The target was a four helix bundle protein from Flavobacteriaceae.

Target sequence: MTFQSSSELNTAFYKKAVEIGSLSKVISDYLRADLSVLKSNGREDTNIYFSGDIIRQSDSLAPEIMKAAQEPFSEQKHKHAETLKWLTNGLFVNCRRLEKCNSDGREFMSILNRELKKFKKLQKTWMLTI

Starting minibinder sequence: MTKEEKREKLIAALEKLARLQAEYGPEYNDDEINFEIYDAALDFFGGDAEMAILIAKKASESPEKAIEQIEKTPLN

Predicted starting complex, target first:
Amino acid sequence: MTFQSSSELNTAFYKKAVEIGSLSKVISDYLRADLSVLKSNGREDTNIYFSGDIIRQSDSLAPEIMKAAQEPFSEQKHKHAETLKWLTNGLFVNCRRLEKCNSDGREFMSILNRELKKFKKLQKTWMLTI
Amino acid sequence: MTKEEKREKLIAALEKLARLQAEYGPEYNDDEINFEIYDAALDFFGGDAEMAILIAKKASESPEKAIEQIEKTPLN
Repeated sequence: MTFQSSSELNTAFYKKAVEIGSLSKVISDYLRADLSVLKSNGREDTNIYFSGDIIRQSDSLAPEIMKAAQEPFSEQKHKHAETLKWLTNGLFVNCRRLEKCNSDGREFMSILNRELKKFKKLQKTWMLTI
Repeated sequence: MTKEEKREKLIAALEKLARLQAEYGPEYNDDEINFEIYDAALDFFGGDAEMAILIAKKASESPEKAIEQIEKTPLN
């Protein structure tokens, strides 16, 4: 459960963030095809907004990690870490919301959830190094 | 792991799904095997999440066709 070096941890952490960004976009595209269709009662499916939230949140992960890497001082790195924690928590919340959606894309939410768990583990380990 | 070993791991996951469908029916779906296929595909395709999801989707439709595609994929 230990990383070989701090450099390898930082690389794995950033790479997983990029992967989650790509994964979230693909999943949201699948969901959008179903969710943009009006419901039988003529109302918009509110889950389309949660899929948009996932894109915005996941797109911010990798840039925020890079900002933290560029900071020379631990205090400023920790501010970015707090932002990352908020983004990660928001992603888990929206992932849970979309597990209930009426879309064939719903089955991919368990994949995203498991990848987010891997990311959170890397994040916790990374926070110990800053 | 070598690219060849990553391909073998992915094919093994796809074959596992094929066996489960033979046992439980062609519409069998399981979150554990679905993730196993995605994870192996992500590794084989060098972190390409878009390709990994595409393979996972193809596998749920026909693990046999997904195997054929992976067997034809160049290792270089």

Every structure and binding outcome described here was computed, and none was measured.

## Design 1: p.Phe35Met

Phe35, in the binder's second helix, lay against target Ile111, Arg114 and Lys118. The p.Phe35Met variant was expected to bind about as tightly as the starting design, which was retained. Methionine touched target Ser110 and Arg114, while elsewhere two hydrogen bonds appeared and two salt bridges disappeared, perhaps an even exchange.

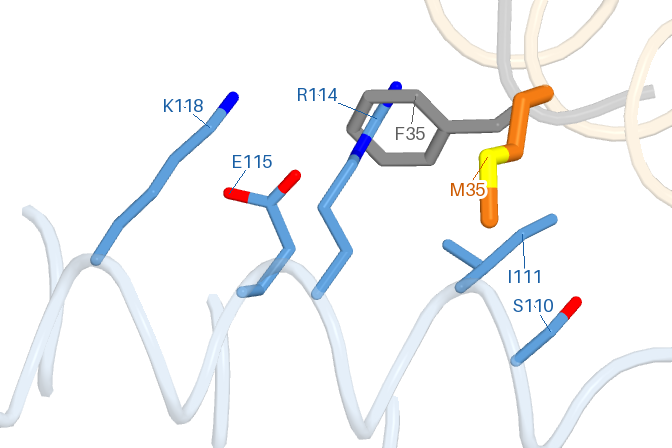
The p.Phe35Met change, with the old side chain gray, the new one orange, and target residues including Ser110 and Arg114 blue. Each close-up shows one of several predicted models, with close polar atoms joined by dashes; the discussion ignores those that don't recur across predictions.

## Design 2: p.Gly47Lys/p.Glu50Phe

The binder's loop residue Gly47 grazed target Glu19, and Glu50, in its third helix, rested on target Val26. The predicted outcome of replacing both was weaker binding. No reliable pose emerged to explain it, although losing a flexible glycine can strain a loop.

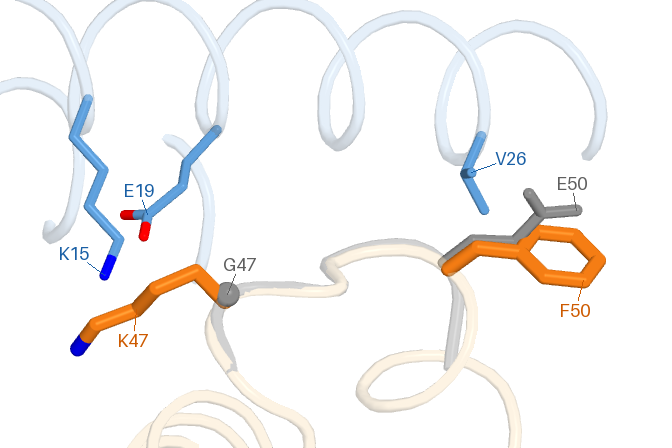
The p.Gly47Lys/p.Glu50Phe variant laid onto the earlier pose, near target Lys15, Glu19 and Val26.

## Design 3: p.Phe35Arg/p.Tyr38Phe

Binder Phe35 was replaced together with Tyr38, which contacted target Leu23, Ile111 and Glu115. The pair weakened modelled binding, and the binder could not be placed with confidence. Arginine may have been repelled by target Arg114 and Lys118, or the tyrosine hydroxyl may have mattered.

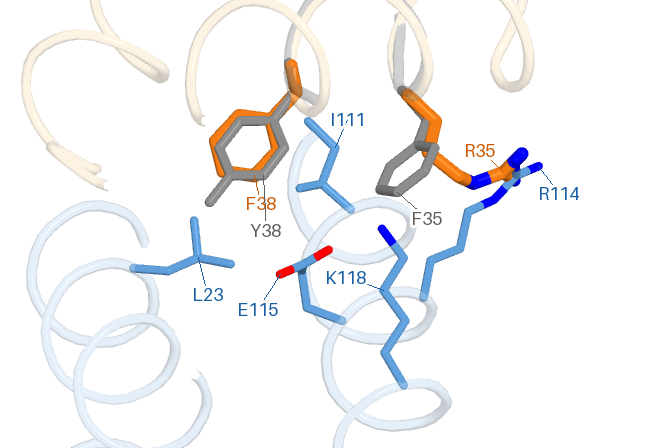
The p.Phe35Arg/p.Tyr38Phe variant overlaid on the earlier pose, with target Leu23, Ile111, Arg114 and Lys118.

## Design 4: p.Asp31Glu/p.Leu42Tyr

In the binder's second helix, Asp31 met target Ser110 and Leu42 met target Glu19. With both side chains enlarged, the variant was predicted to lose affinity, so the starting design remained the best so far. Crowding was a possible cause, but the pose was too uncertain to tell.

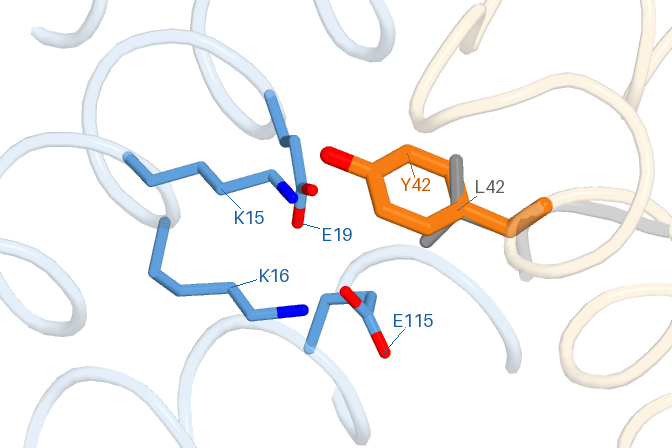
The p.Leu42Tyr change on the earlier pose, beside target Lys15, Lys16, Glu19 and Glu115.

## Design 5: p.Phe35His

Histidine replaced the binder's phenyl ring beside target Ile111, Arg114 and Lys118. The variant was expected to bind more tightly and became the best design so far.

His35 still touched target Ile111 and Arg114, and it hydrogen-bonded to both the side chain and backbone of target Ser110. Binder Asp39 switched its salt bridge from target Lys118 to Arg114, which lost its pairing with binder Glu32. Binder Asp31 and Tyr38 also gained hydrogen bonds. Histidine probably suited this partly polar site because it combined a flat ring with hydrogen-bonding nitrogens.

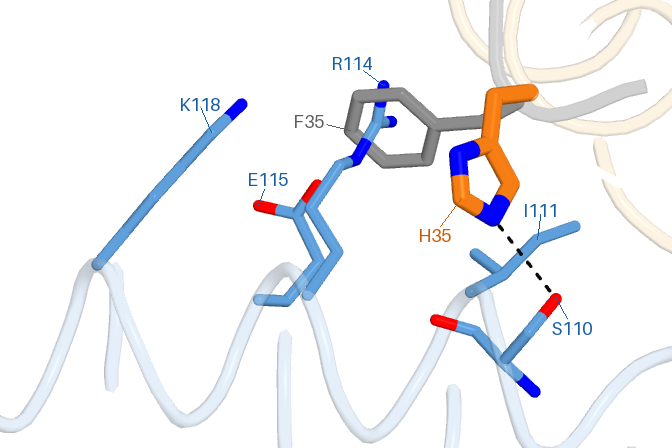
The p.Phe35His change among target Ser110, Ile111, Arg114 and Lys118.

## Design 6: p.Tyr38Trp/p.Ala49Ser

Binder Tyr38 now hydrogen-bonded to target Glu19 and lay against Leu23 and Ile111, while binder Ala49 only brushed target Glu19, Ser22 and Leu23. The computed outcome of changing both was a large loss of binding. No dependable pose resulted; tryptophan may have been too bulky, or serine too polar beside target Leu23.

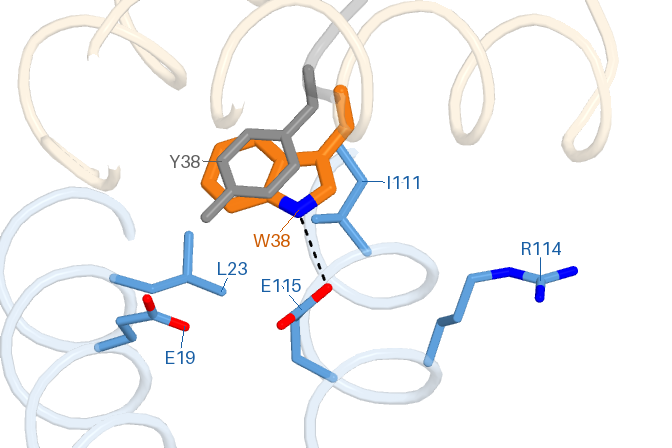
The p.Tyr38Trp change with target Glu19, Leu23 and Ile111.

## Design 7: p.Tyr38Arg/p.Ala56Gly

The same binder tyrosine was replaced along with Ala56, which lightly touched target Phe108. These changes greatly weakened predicted binding and left the pose unresolved. Arginine would have brought charge to a hydrophobic patch, and glycine tends to destabilize helices, so either could have contributed.

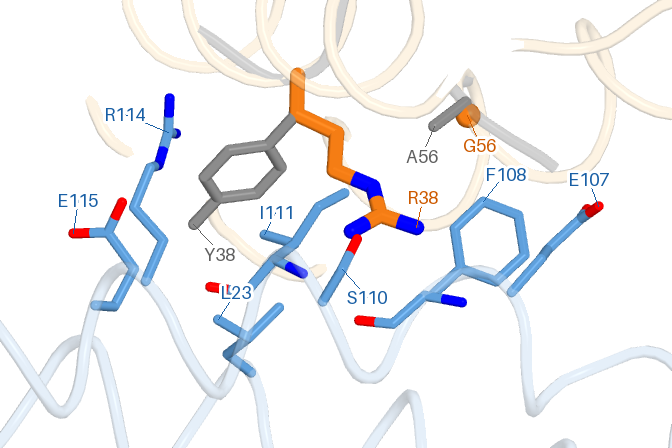
The p.Tyr38Arg/p.Ala56Gly variant laid onto the earlier pose, near target Leu23, Phe108 and Ile111.

## Design 8: p.His35Phe/p.Asp39Gln

Binder His35 hydrogen-bonded to target Ser110, and binder Asp39 paired with target Arg114. The variant replacing both was predicted to lose affinity. Phenylalanine lay along target Ile111, Arg114, Glu115 and Lys118, and glutamine hydrogen-bonded to the last two. These contacts apparently did not make up for the histidine's hydrogen bonds and the salt bridge.

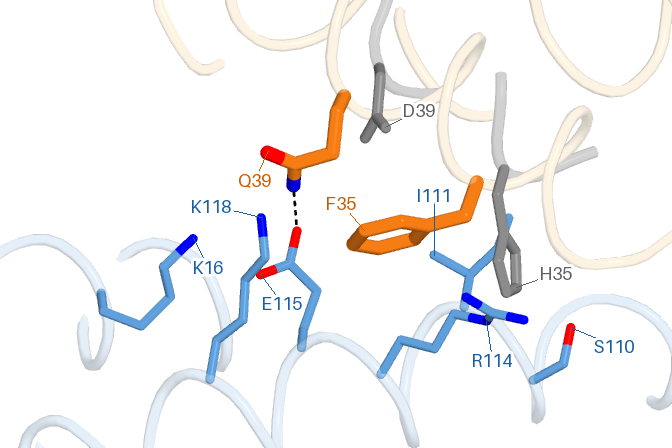
The p.His35Phe/p.Asp39Gln changes with target Ser110, Arg114, Glu115 and Lys118.

## Design 9: p.Asp31Val/p.Tyr38Glu

Binder Asp31 and Tyr38 formed hydrogen bonds with target Ser110 and Glu19, respectively. The variant was expected to bind far more weakly than design 5, still the best so far. No trustworthy pose was obtained, but glutamate removed an aromatic surface and may have been repelled by target Glu19 and Glu115.

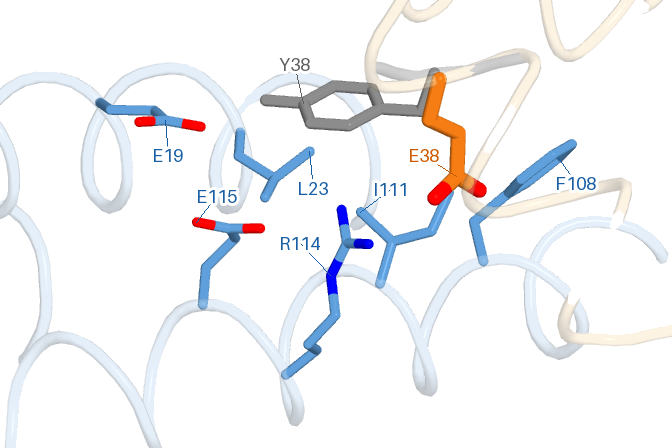
The p.Tyr38Glu change on the earlier pose, among target Glu19, Leu23, Ile111 and Glu115.

## Design 10: p.Ile53Leu/p.Lys57Leu

In the binder's third helix, Ile53 contacted target Leu23, Val26, Ile27, Tyr30 and Ile111, while Lys57 lay on target Tyr30 and Phe108. The predicted outcome of introducing two leucines was a large improvement in binding, and both were carried forward.

Binder Leu53 settled against target Leu23, Val26, Ile27 and Phe108, and Leu57 kept the lysine's two aromatic partners. Binder Glu50 gained a salt bridge to target Lys25. The leucines probably fitted this hydrophobic surface better and spared it a nearby charge, though their contributions were not separated.

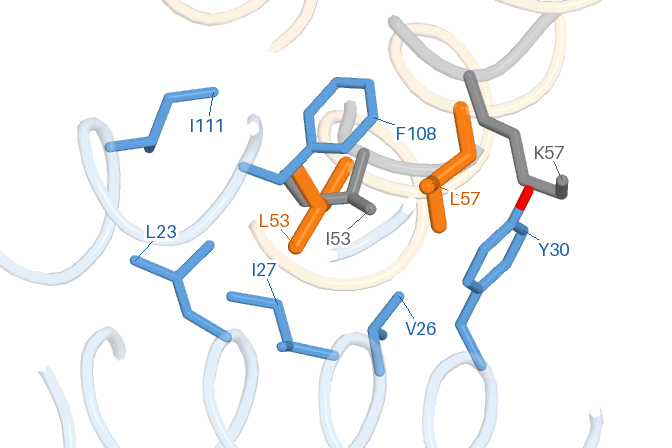
The p.Ile53Leu/p.Lys57Leu changes with target Leu23, Val26, Ile27, Tyr30 and Phe108.

## Design 11: p.Ala49Phe/p.Ala56Tyr

Binder Ala49 now touched target Glu19 and Leu23, and binder Ala56 touched target Phe108. Exchanging both for aromatic residues strengthened modelled binding, giving a new best design so far.

Phe49 covered target Ser22 and Leu23. Tyr56 lay against target Glu107, Phe108 and Ile111 and hydrogen-bonded to the Glu107 backbone. The rings plausibly filled space that the alanines had left open, outweighing hydrogen bonds lost by binder Asn29 and Asp31.

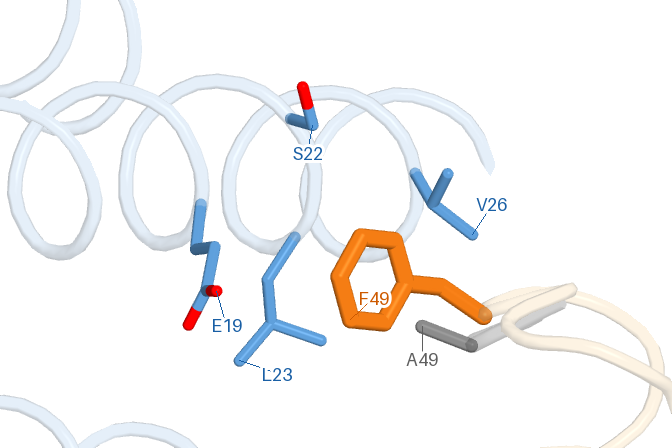
The p.Ala49Phe change, with the old binder laid onto the new pose, near target Glu19, Ser22, Leu23 and Val26.

## Design 12: p.Leu54Ile

Binder Leu54 made only glancing contact with target Tyr30. The isoleucine variant was predicted to keep about the same affinity and was not adopted. Its new side chain had no consistent target contact, suggesting a peripheral position.

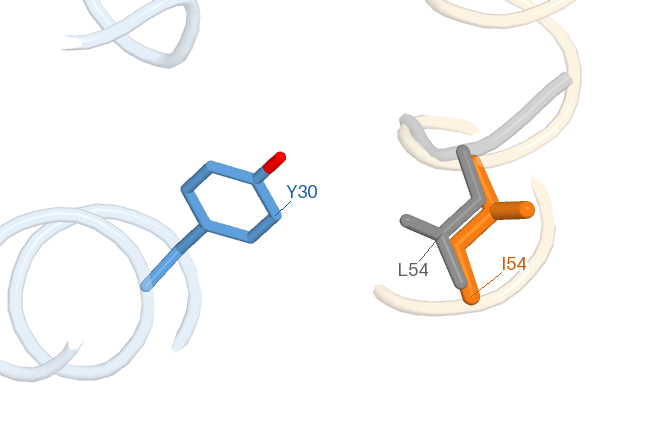
The p.Leu54Ile change near target Tyr30.

## Design 13: p.Glu50Ser/p.Leu57Ala

Binder Glu50 rested on target Val26, and binder Leu57 on target Asp104, Glu107 and Phe108. With both shortened, the variant was expected to bind far more weakly. Serine scarcely reached Val26, and alanine retained only Phe108. Reduced packing was the likely cause, despite a new hydrogen bond from binder Ser60 to target Glu107.

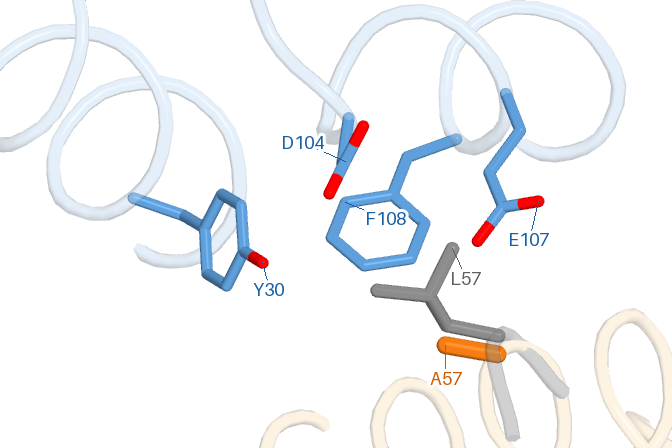
The p.Leu57Ala change with target Tyr30, Asp104, Glu107 and Phe108.

## Design 14: p.Leu53Ile/p.Leu57Lys

Binder Leu53 and Leu57, which shared target Phe108 as a partner, were returned to their starting identities. The computed outcome was a large loss of binding. Isoleucine still touched target Leu23, Val26 and Phe108 and added Tyr30, while lysine formed a salt bridge with target Asp104. These contacts alone did not explain the loss, but it mirrored design 10 and suggested that hydrophobic fit mattered more here than charge pairing.

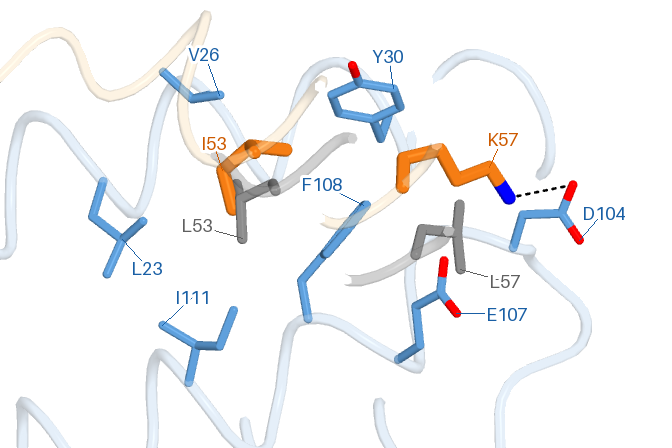
The p.Leu53Ile/p.Leu57Lys changes among target Leu23, Val26, Tyr30, Asp104 and Phe108.

## Design 15: p.Asp31Leu

Binder Asp31 by now only skimmed target Ser110. The change to leucine left predicted binding essentially as it was and was not kept. Leucine made equally marginal contact, so its hydrophobic surface probably found little to bury against.

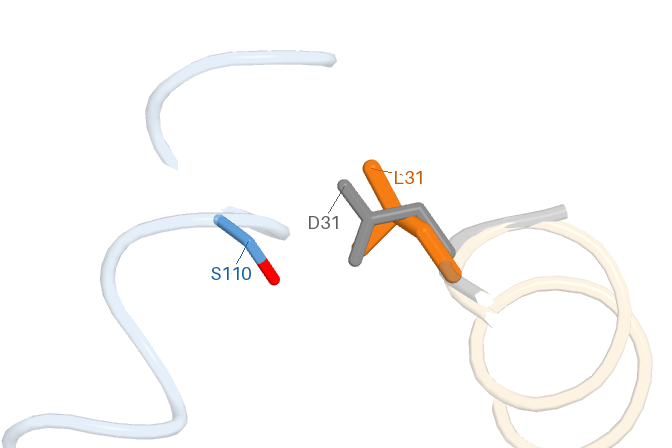
The p.Asp31Leu change beside target Ser110.

## Design 16: p.Leu53Lys/p.Tyr56Asn

Binder Leu53 sat against target Leu23, Val26 and Phe108, and binder Tyr56 against target Glu107, Phe108 and Ile111. The variant was predicted to lose much affinity, and its placement was uncertain. Burying lysine among hydrophobic residues was probably costly, as was exchanging a broad ring for a small amide.

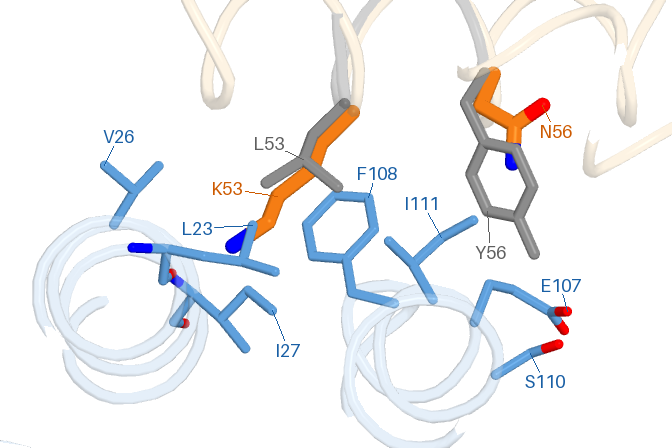
The p.Leu53Lys/p.Tyr56Asn variant overlaid on the earlier pose, with target Leu23, Val26, Glu107 and Phe108.

## What the predictions favored

The best design overall was design 11, carrying p.Phe35His/p.Ala49Phe/p.Ile53Leu/p.Ala56Tyr/p.Lys57Leu. Its interface was modelled with confidence, and its predicted binding far exceeded that of the starting design.

Final sequence: MTKEEKREKLIAALEKLARLQAEYGPEYNDDEINHEIYDAALDFFGGDFEMALLIYLKASESPEKAIEQIEKTPLN

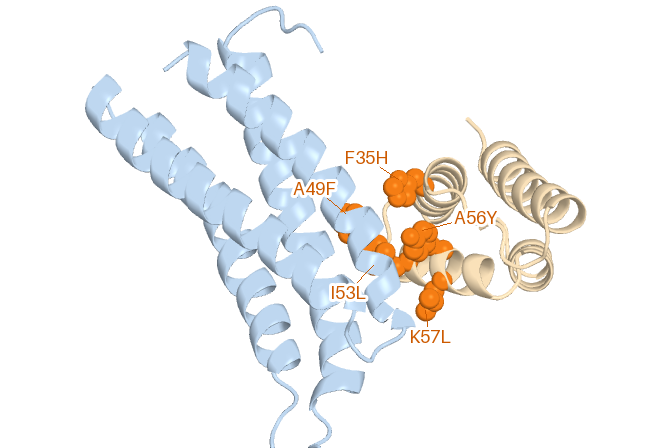
The final complex, with the target pale blue, the binder pale orange and the changed side chains as orange spheres.

The predictions favored a binder whose third helix covered target Leu23, Val26 and Phe108, with leucines at positions 53 and 57 and aromatic rings at 49 and 56, each supported as a pair. On the binder's second helix, they favored a hydrogen-bonding ring, His35, facing target Ser110, alongside Tyr38 on target Ile111 and an acidic Asp39 opposite target Arg114. Every replacement of Tyr38 fared worse, although none was tested alone.

Binder positions 31 and 54 each tolerated a single change without benefit. The predictions disfavored designs that brought charge to the hydrophobic patch through binder positions 38, 53 or 57, or that shortened the contacting side chains of the third helix.